# Substitutions in a nanobody directed at superinfection exclusion protein B

The target was superinfection exclusion protein B from Morganellaceae. The site lay in the C-terminal part of the sequence shown, where helices, a short strand and loops presented hydrophobic side chains among several acidic ones.

Target sequence: MPNWIEAVIAYLKQNTSLRFNMFWLLSWFALLIFTPIGYIEFINSKLLQWDNPYIVSSLFFVPVSYFISYFVKLFIKLCIDLNRALTQVRLNKKKKNNINNVTDKEASIIAIFAEIGLDSELSFDSMNEKGVIELFNKGIIEPIRGDYINEPNCRYRITRNYLKDIEYALVNNTKIRKAYEEVR

Starting nanobody: QVQLVESGGGSVQAGGSLRLSCAASGYTDSIRFIAWFRQAPGKGDERVAVIAPRYGITNYADSVKGRFTISQDNAKNTVYLQMNSLKPEDTALYYCASKTPEAPPGEYDNWGQGTQVTVSS

Predicted starting complex, target first:
């Protein structure tokens, strides 16, 4: 008796969380409350035919509530995964729009990064240069950790999540490609 | 054609300072980048600093960040490398290079002869 009970408990702990078990219990209780008496009597008539049909339905609802809880968990997971996928699509569209809407000055700065090194750190002689400000506002470049924005020659790098998009744009974006041909 | 002449090299004690000059002549309006390279004995070339003169944009190697400063004097077509807090590891032949649009990507098309910098312990 203790051995099989301990094995069942260990299996449940390994494969389920405490929160899932609490939700399972809640689902089981909800089934007992909301199931019409006709269905409870039908379940008893098909299974054990005991004097108290609520006992039979309670036993039947244990596995049923487990599967309901499992499918609810799966549905929530799918909703979370879908939201992550939609967020990623939205972010990628924003990155594409930011790169496609670069000015000639912004394109020249990107071209200088590409020639010196896409992973390089560039100091700009003027903090108020319009192309630098716009690239920073788009998130295409970022200040180096430890540099402060009121310094006259803040160091910048290309943001890591833009590196691949910039590599692609050097070939495929007309404005950026032309700027790179002029710099290189 | 662009011609580059280096000057200002010499010997200095560790912790000292030197200023190198790279004077450009010829068709200097076409220059897109000027860089300082160094070659230590038994080692390959290292790009120490680069400037895009048109934009005032600079970049430094990690080994010299905070110690070296590249600057320019547009009136003289000259680029300077201010080397502070020199270490014996900085001992090398320092030379400048320029890049024009005629050069292939990532390559410099004009080179100076170089100036020796020696840092003693």
């Amino acid at each position: 008796m203790p051995n099989w009970i301990e094995a069942v408990i260990a299996y449940l702990k390994q494969n389920t969380s405490l929160r899932f078990n609490m939700f399972w219990l809640l689902s089981w209780f909800a089934l007992l409350i909301f199931t019409p008496i006709g269905y409870i009597e039908f379940i008893n008539s098909k299974l054990l035919q005991w004097d108290n049909p609520y006992i039979v339905s309670s036993l039947f609802f244990v596995p049923v509530s487990y599967f309901i809880s499992y499918f609810v968990k799966l549905f929530i997971k799918l909703c979370i995964d879908l939201n992550r996928a939609l967020t990623q699509v939205r972010l990628n569209k924003k990155k594409k729009n930011n790169i496609n809407n670069v000015t000639d000055k912004e394109a020249s700065i990107i071209a200088i990064f590409a020639e010196i090194g896409l992973d390089s750190e560039l100091s700009f002689d003027s903090m108020n240069e319009k192309g630098v400000i716009e690239l920073f506002n788009k998130g295409i470049i970022e200040p180096i950790r430890g540099d402060y924005i009121n310094e006259p020659n803040c160091r910048y790098r290309i943001t890591r999540n833009y590196l691949k998009d910039i590599e692609y744009a050097l070939v495929n974006n007309t404005k950026i490609r032309k700027a790179y041909e002029e710099v290189r | 054609q662009v011609q580059l002449v280096e000057s200002g090299g010499g010997s200095v004690q560790a912790g000292g300072s030197l200023r190198l000059s790279c004077a450009a002549s010829g068709y200097t309006d076409s220059i897109r980048f000027i860089a300082w390279f160094r070659q230590a004995p038994g080692k390959g070339d290292e790009r120490v600093a680069v400037i895009a003169p048109r934009y005032g944009i600079t970049n430094y190697a990690d080994s010299v960040k905070g110690r070296f400063t590249i600057s320019q004097d547009n009136a003289k077509n000259t680029v300077y490398l201010q080397m502070n807090s020199l270490k014996p590891e900085d001992t090398a032949l320092y030379y400048c290079a320029s890049k024009t649009p005629e050069a292939p990507p990532g390559e410099y098309d004009n080179w100076g002869q170089g100036t020796q910098v020696t840092v003693s312990s």

All structures, and every judgement of whether binding rose, fell or held, were computed rather than measured. Residues were numbered sequentially along each chain, without an antibody numbering scheme. Each mutant was made from, and compared with, the best design so far, termed the baseline.

(1) With P105Y installed, the nanobody was predicted to be an inferior binder. P105, in CDR3, had rested against target R184. The mutant could not be placed reliably on the target, so any benefit of proline's compact, rigid ring remained an inference.

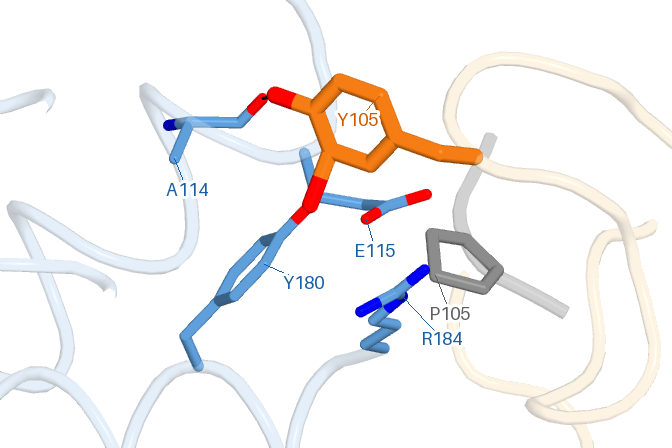
P105Y near target A114, E115, Y180 and R184, with the old side chain gray, the new one orange and target residues blue. In every panel, a dashed line is a polar contact in that particular model; a bond that most other predictions lack is treated as absent in the text.

(2) When I57S was tried, modelled binding dropped. I57, in CDR2, had lain against a hydrophobic patch formed by target I112, L122 and F124. No dependable complex emerged with serine, whose hydroxyl was plausibly a poor match for that nonpolar surface.

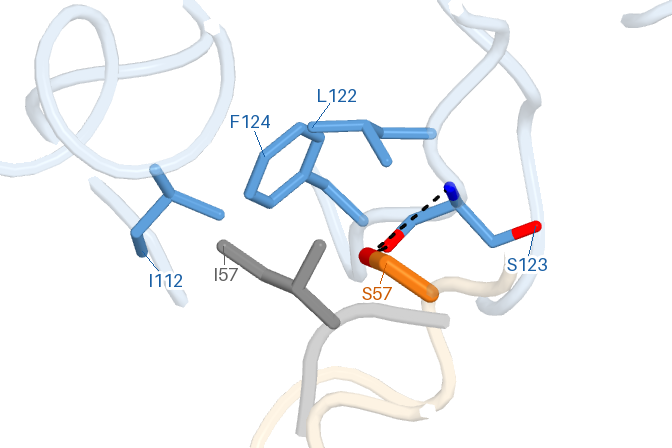
I57S with target I112, L122, S123 and F124.

(3) The G106F substitution hurt predicted binding. The backbone of G106, in CDR3, had formed a hydrogen bond to target E115. The mutant's binding mode was uncertain, but a bulky, rigid ring may have been hard to accommodate beside that bond.

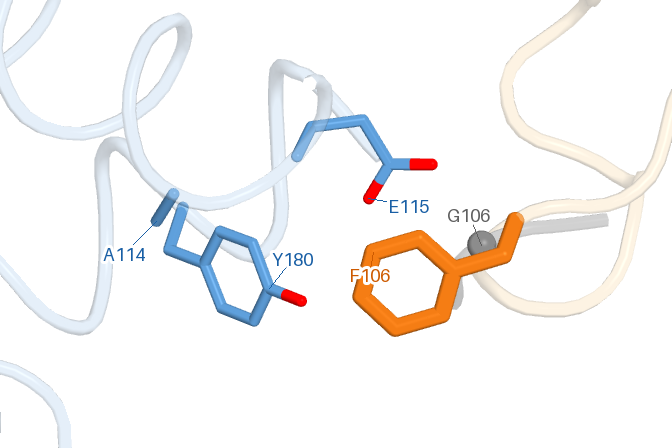
G106F with target A114, E115 and Y180.

(4) Together, F33I and T58V appeared to weaken binding in the model. F33, in CDR1, had contacted target I112, E115, I116 and V183, while T58, in CDR2, had shared a backbone hydrogen bond with target S123. Removing the broad aromatic contact was a plausible cause, although the mutant had no reliable placement and the two effects were not separated.

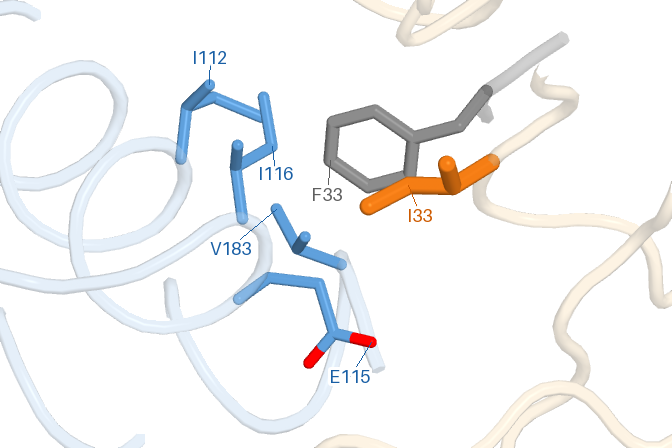
F33I with target I112, E115, I116 and V183.

(5) The outcome of Y55K was a predicted loss of binding. Y55, in CDR2, had leaned on target S108 and I112. Lysine may have replaced the ring's flat surface poorly, though its contacts could not be assigned. The starting design remained the baseline.

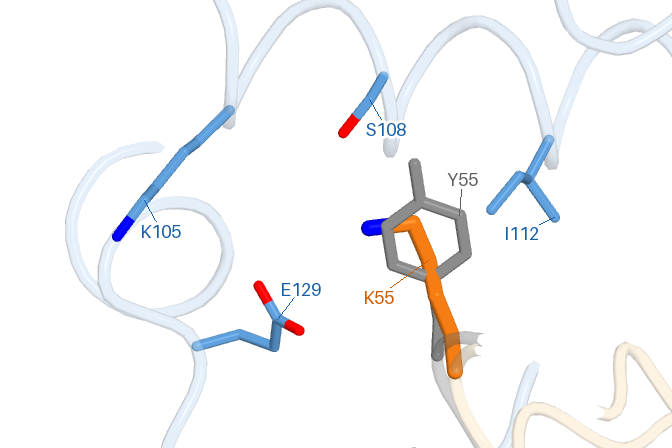
Y55K with target K105, S108, I112 and E129.

(6) With R32N in place, the nanobody was computed to be a superior binder and became the baseline. R32, in CDR1, had hydrogen-bonded to the backbone of target E182, whereas N32 bonded to that of target V183. Nanobody Y55 also gained contact with target V183 and a hydrogen bond from its own backbone to target N128. The shorter polar side chain may have let both loops settle closer to the target.

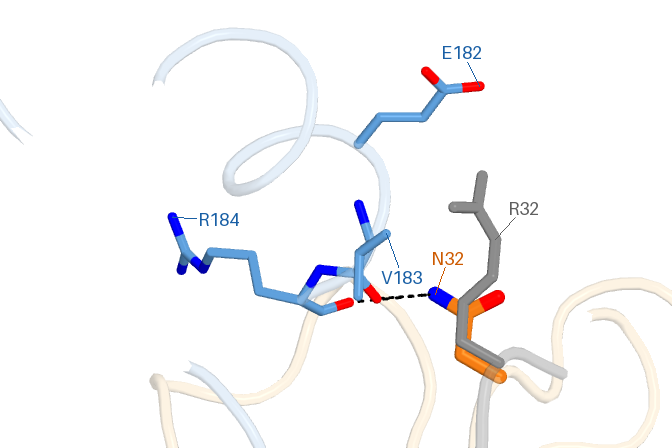
R32N with target E182, V183 and R184.

(7) On testing Y55L, modelled binding fell sharply. In the new baseline, Y55 had engaged target I112, V183 and N128, and the leucine mutant had no well-defined position on the target. Hydrophobicity alone therefore seemed insufficient here.

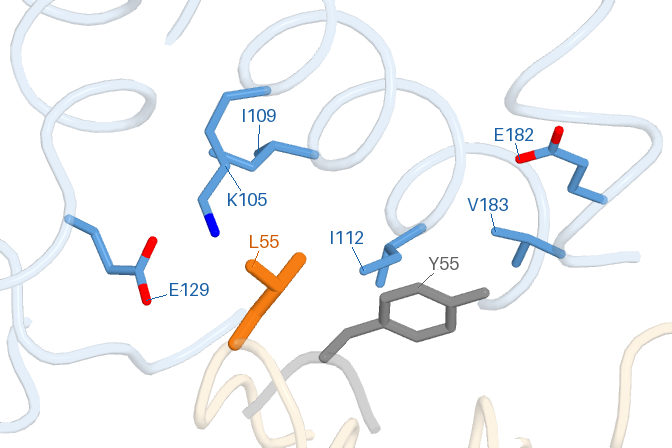
Y55L with target K105, I109, I112, E129, E182 and V183.

(8) The K99T substitution was predicted to harm binding severely. K99, in CDR3, had lain along target E115 and R184 and formed a salt bridge with the glutamate. No trustworthy complex was obtained, but threonine lacks both the reach and the charge for that bridge, a likely reason for the loss.

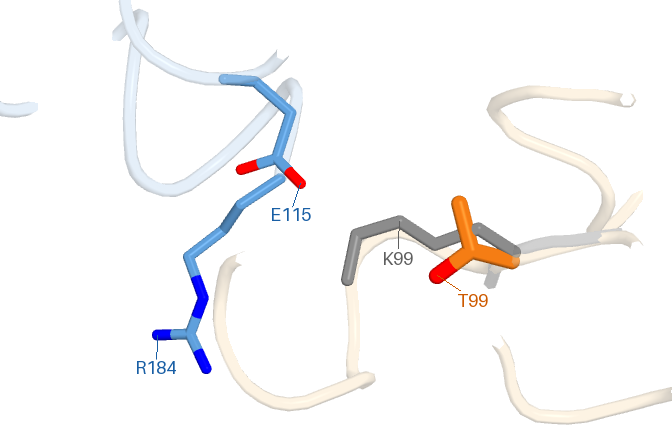
K99T laid onto the earlier design's pose, with target E115 and R184.

(9) The pair T58Y and G106Q appeared to help modelled binding, and both were carried forward. Y58 kept the backbone bond to target S123, now also rested against that residue, and added hydrogen bonds to target N153 and the backbone of target P152. Q106 kept its backbone bond to target E115, lay against it and bonded to the backbone of target A114. Nanobody V50, K65 and P101 gained contacts with target I116, R155 and R184, respectively. Both new side chains offered added surface and a polar tip, and neither could be credited alone.

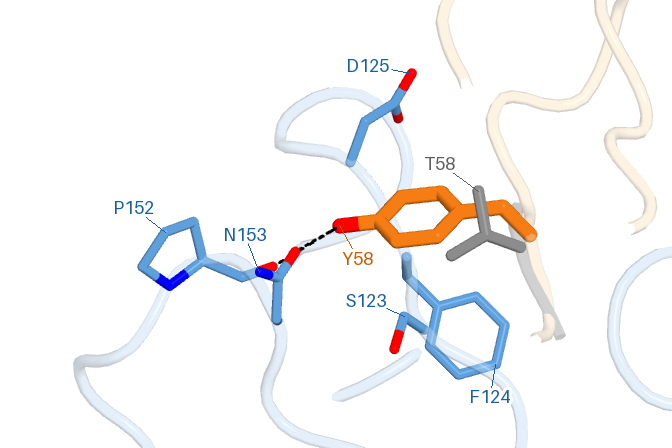
T58Y with target S123, F124, D125, P152 and N153.

(10) The outcome of I57A was a computed gain in binding, and this mutant became the baseline. A57 still touched target I112 and F124 but no longer reached target L122. Nanobody F33, K65 and P101 also lost contacts with target I112, R155 and R184, respectively. These losses did not explain the gain. A small nonpolar residue may have eased the loop's fit without burying a hydroxyl, although serine had been tested on a different baseline.

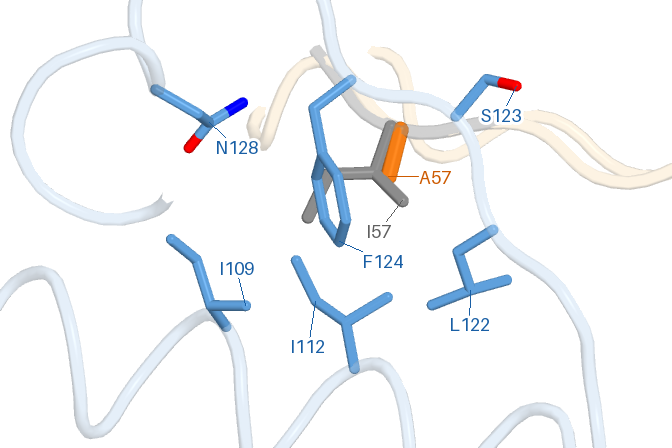
I57A with target I109, I112, L122, S123, F124 and N128.

(11) With R54F and P104R installed, the nanobody was predicted to be an equivalent binder, and neither was kept. Position 54, in CDR2, only grazed target M127 with either side chain. P104, in CDR3, had brushed target R184, and R104 made no consistent contact. Both positions were probably too peripheral to matter much.

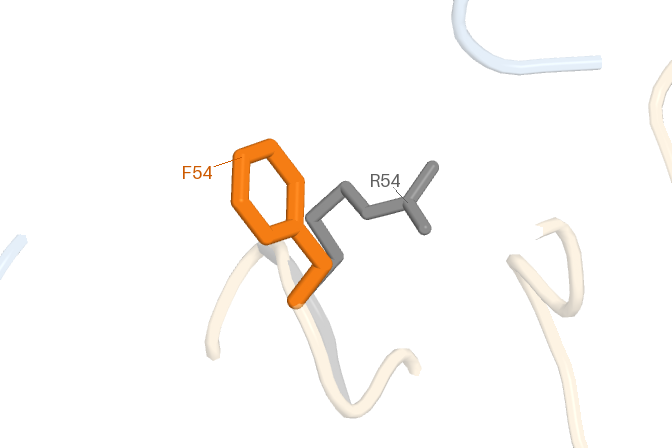
R54F, with no target residue close enough to be drawn.

(12) When Y55R was tried, modelled binding held steady, and tyrosine was retained. R55 preserved the contacts with target I112 and V183 and the backbone bond to target N128, and added a hydrogen bond to target S108. Arginine, like tyrosine, has a long reach and a flat group that can form hydrogen bonds, a combination lacking in lysine and leucine that may explain why it was tolerated.

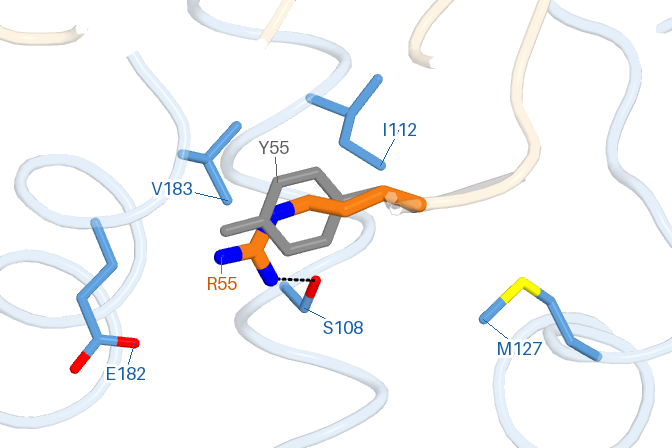
Y55R with target S108, I112, M127, E182 and V183.

(13) The combined A57Y and P101E substitutions greatly impaired predicted binding. A57 had sat against target I112 and F124, whereas P101, in CDR3, had only skimmed target E181, E182 and R184. The mutant could not be positioned with confidence. Tyrosine may have overfilled a tight space, or glutamate may have been repelled by the acidic target residues.

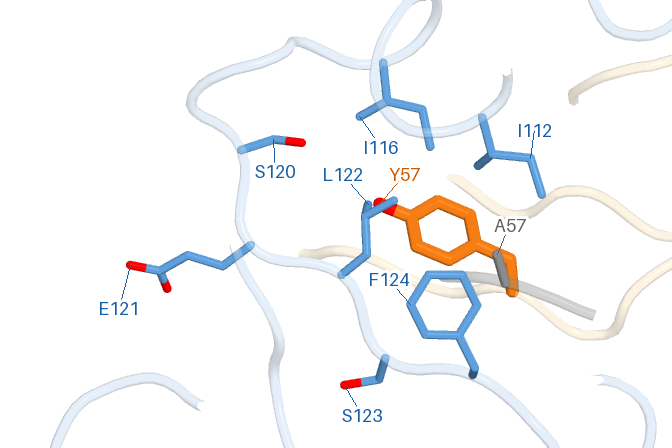
A57Y laid onto the earlier design's pose, with target residues including I112, I116, L122 and F124.

(14) Together, Y55V and G56N appeared to reduce computed binding. V55 kept contact with target I112 but lost target V183 and N128. The backbone of G56, in CDR2, had bonded to target N128 and the backbone of target D125, whereas N56 merely grazed target S123. Among other shifts, nanobody A57 lost contact with target I112, and nanobody F33 exchanged target R184 for I112. Either the shorter side chain at 55 or the loss of glycine's flexibility could have displaced the loop.

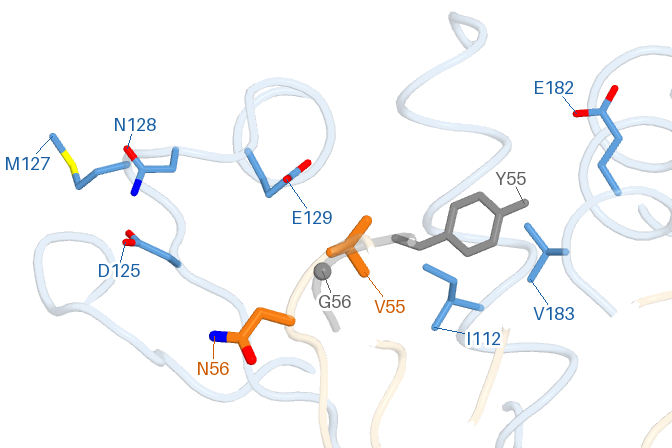
Y55V and G56N with target residues including I112, D125, N128 and V183.

(15) The outcome of F33L was a large predicted loss of binding. F33 had spanned target E115, I116, V183 and R184, but L33 reached only the first two. Nanobody K99 also lost its packing against target R184, and nanobody Q106 lost its packing and backbone bond with target E115. The aromatic ring apparently bridged two parts of the site and helped keep CDR3 seated, consistent with the earlier mutant containing F33I.

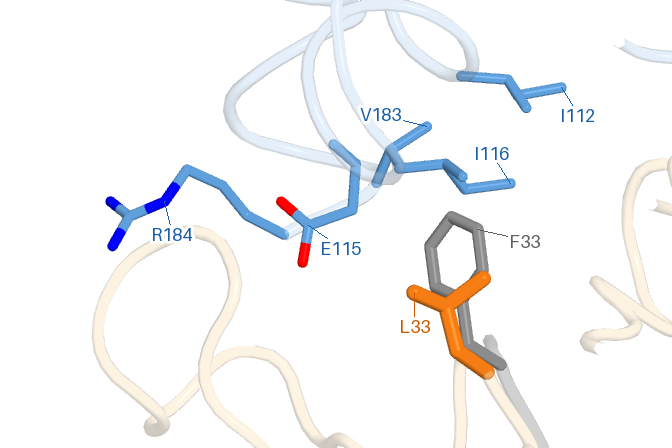
F33L with target I112, E115, I116, V183 and R184.

The best design was mutant 10, carrying R32N, I57A, T58Y and G106Q. It was predicted to bind far better than the starting nanobody, through a confidently modelled interface.

Final nanobody: QVQLVESGGGSVQAGGSLRLSCAASGYTDSINFIAWFRQAPGKGDERVAVIAPRYGAYNYADSVKGRFTISQDNAKNTVYLQMNSLKPEDTALYYCASKTPEAPPQEYDNWGQGTQVTVSS

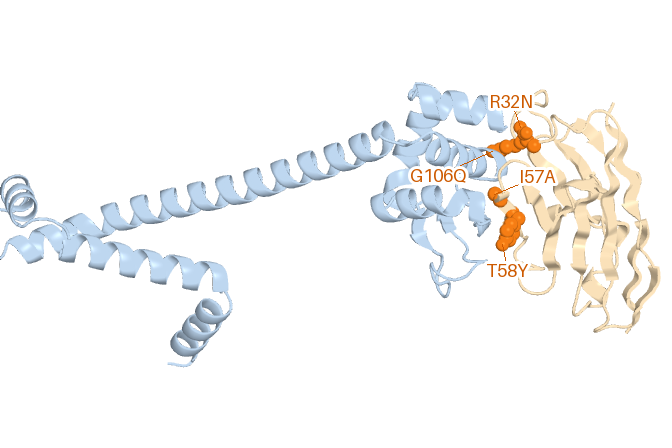
The final complex, with the target pale blue, the nanobody pale orange and side chains that differ from the start as orange spheres.

Overall, the predictions favored a binder with an aromatic residue at 33, spanning target I116 and V183, and a long cation at 99 to pair with target E115. A short polar residue at 32 suited the target's C-terminal backbone. In CDR2, they favored tyrosine or arginine at 55 and alanine at 57, with G56 and position 58 bonding to the target backbone. Y58 and Q106 were supported as a pair. Nanobody R47, V50 and N59 around target I116, and the salt bridge from nanobody K65 to target E121, also formed part of the interface but were not varied.

The predictions disfavored leucine at binder position 33, lysine or leucine at 55, serine at 57, threonine at 99 and the aromatic residues tried at 105 and 106. Bulk at 57, an acid at 101 and replacement of G56 were also suspect, though only on the evidence of double mutants.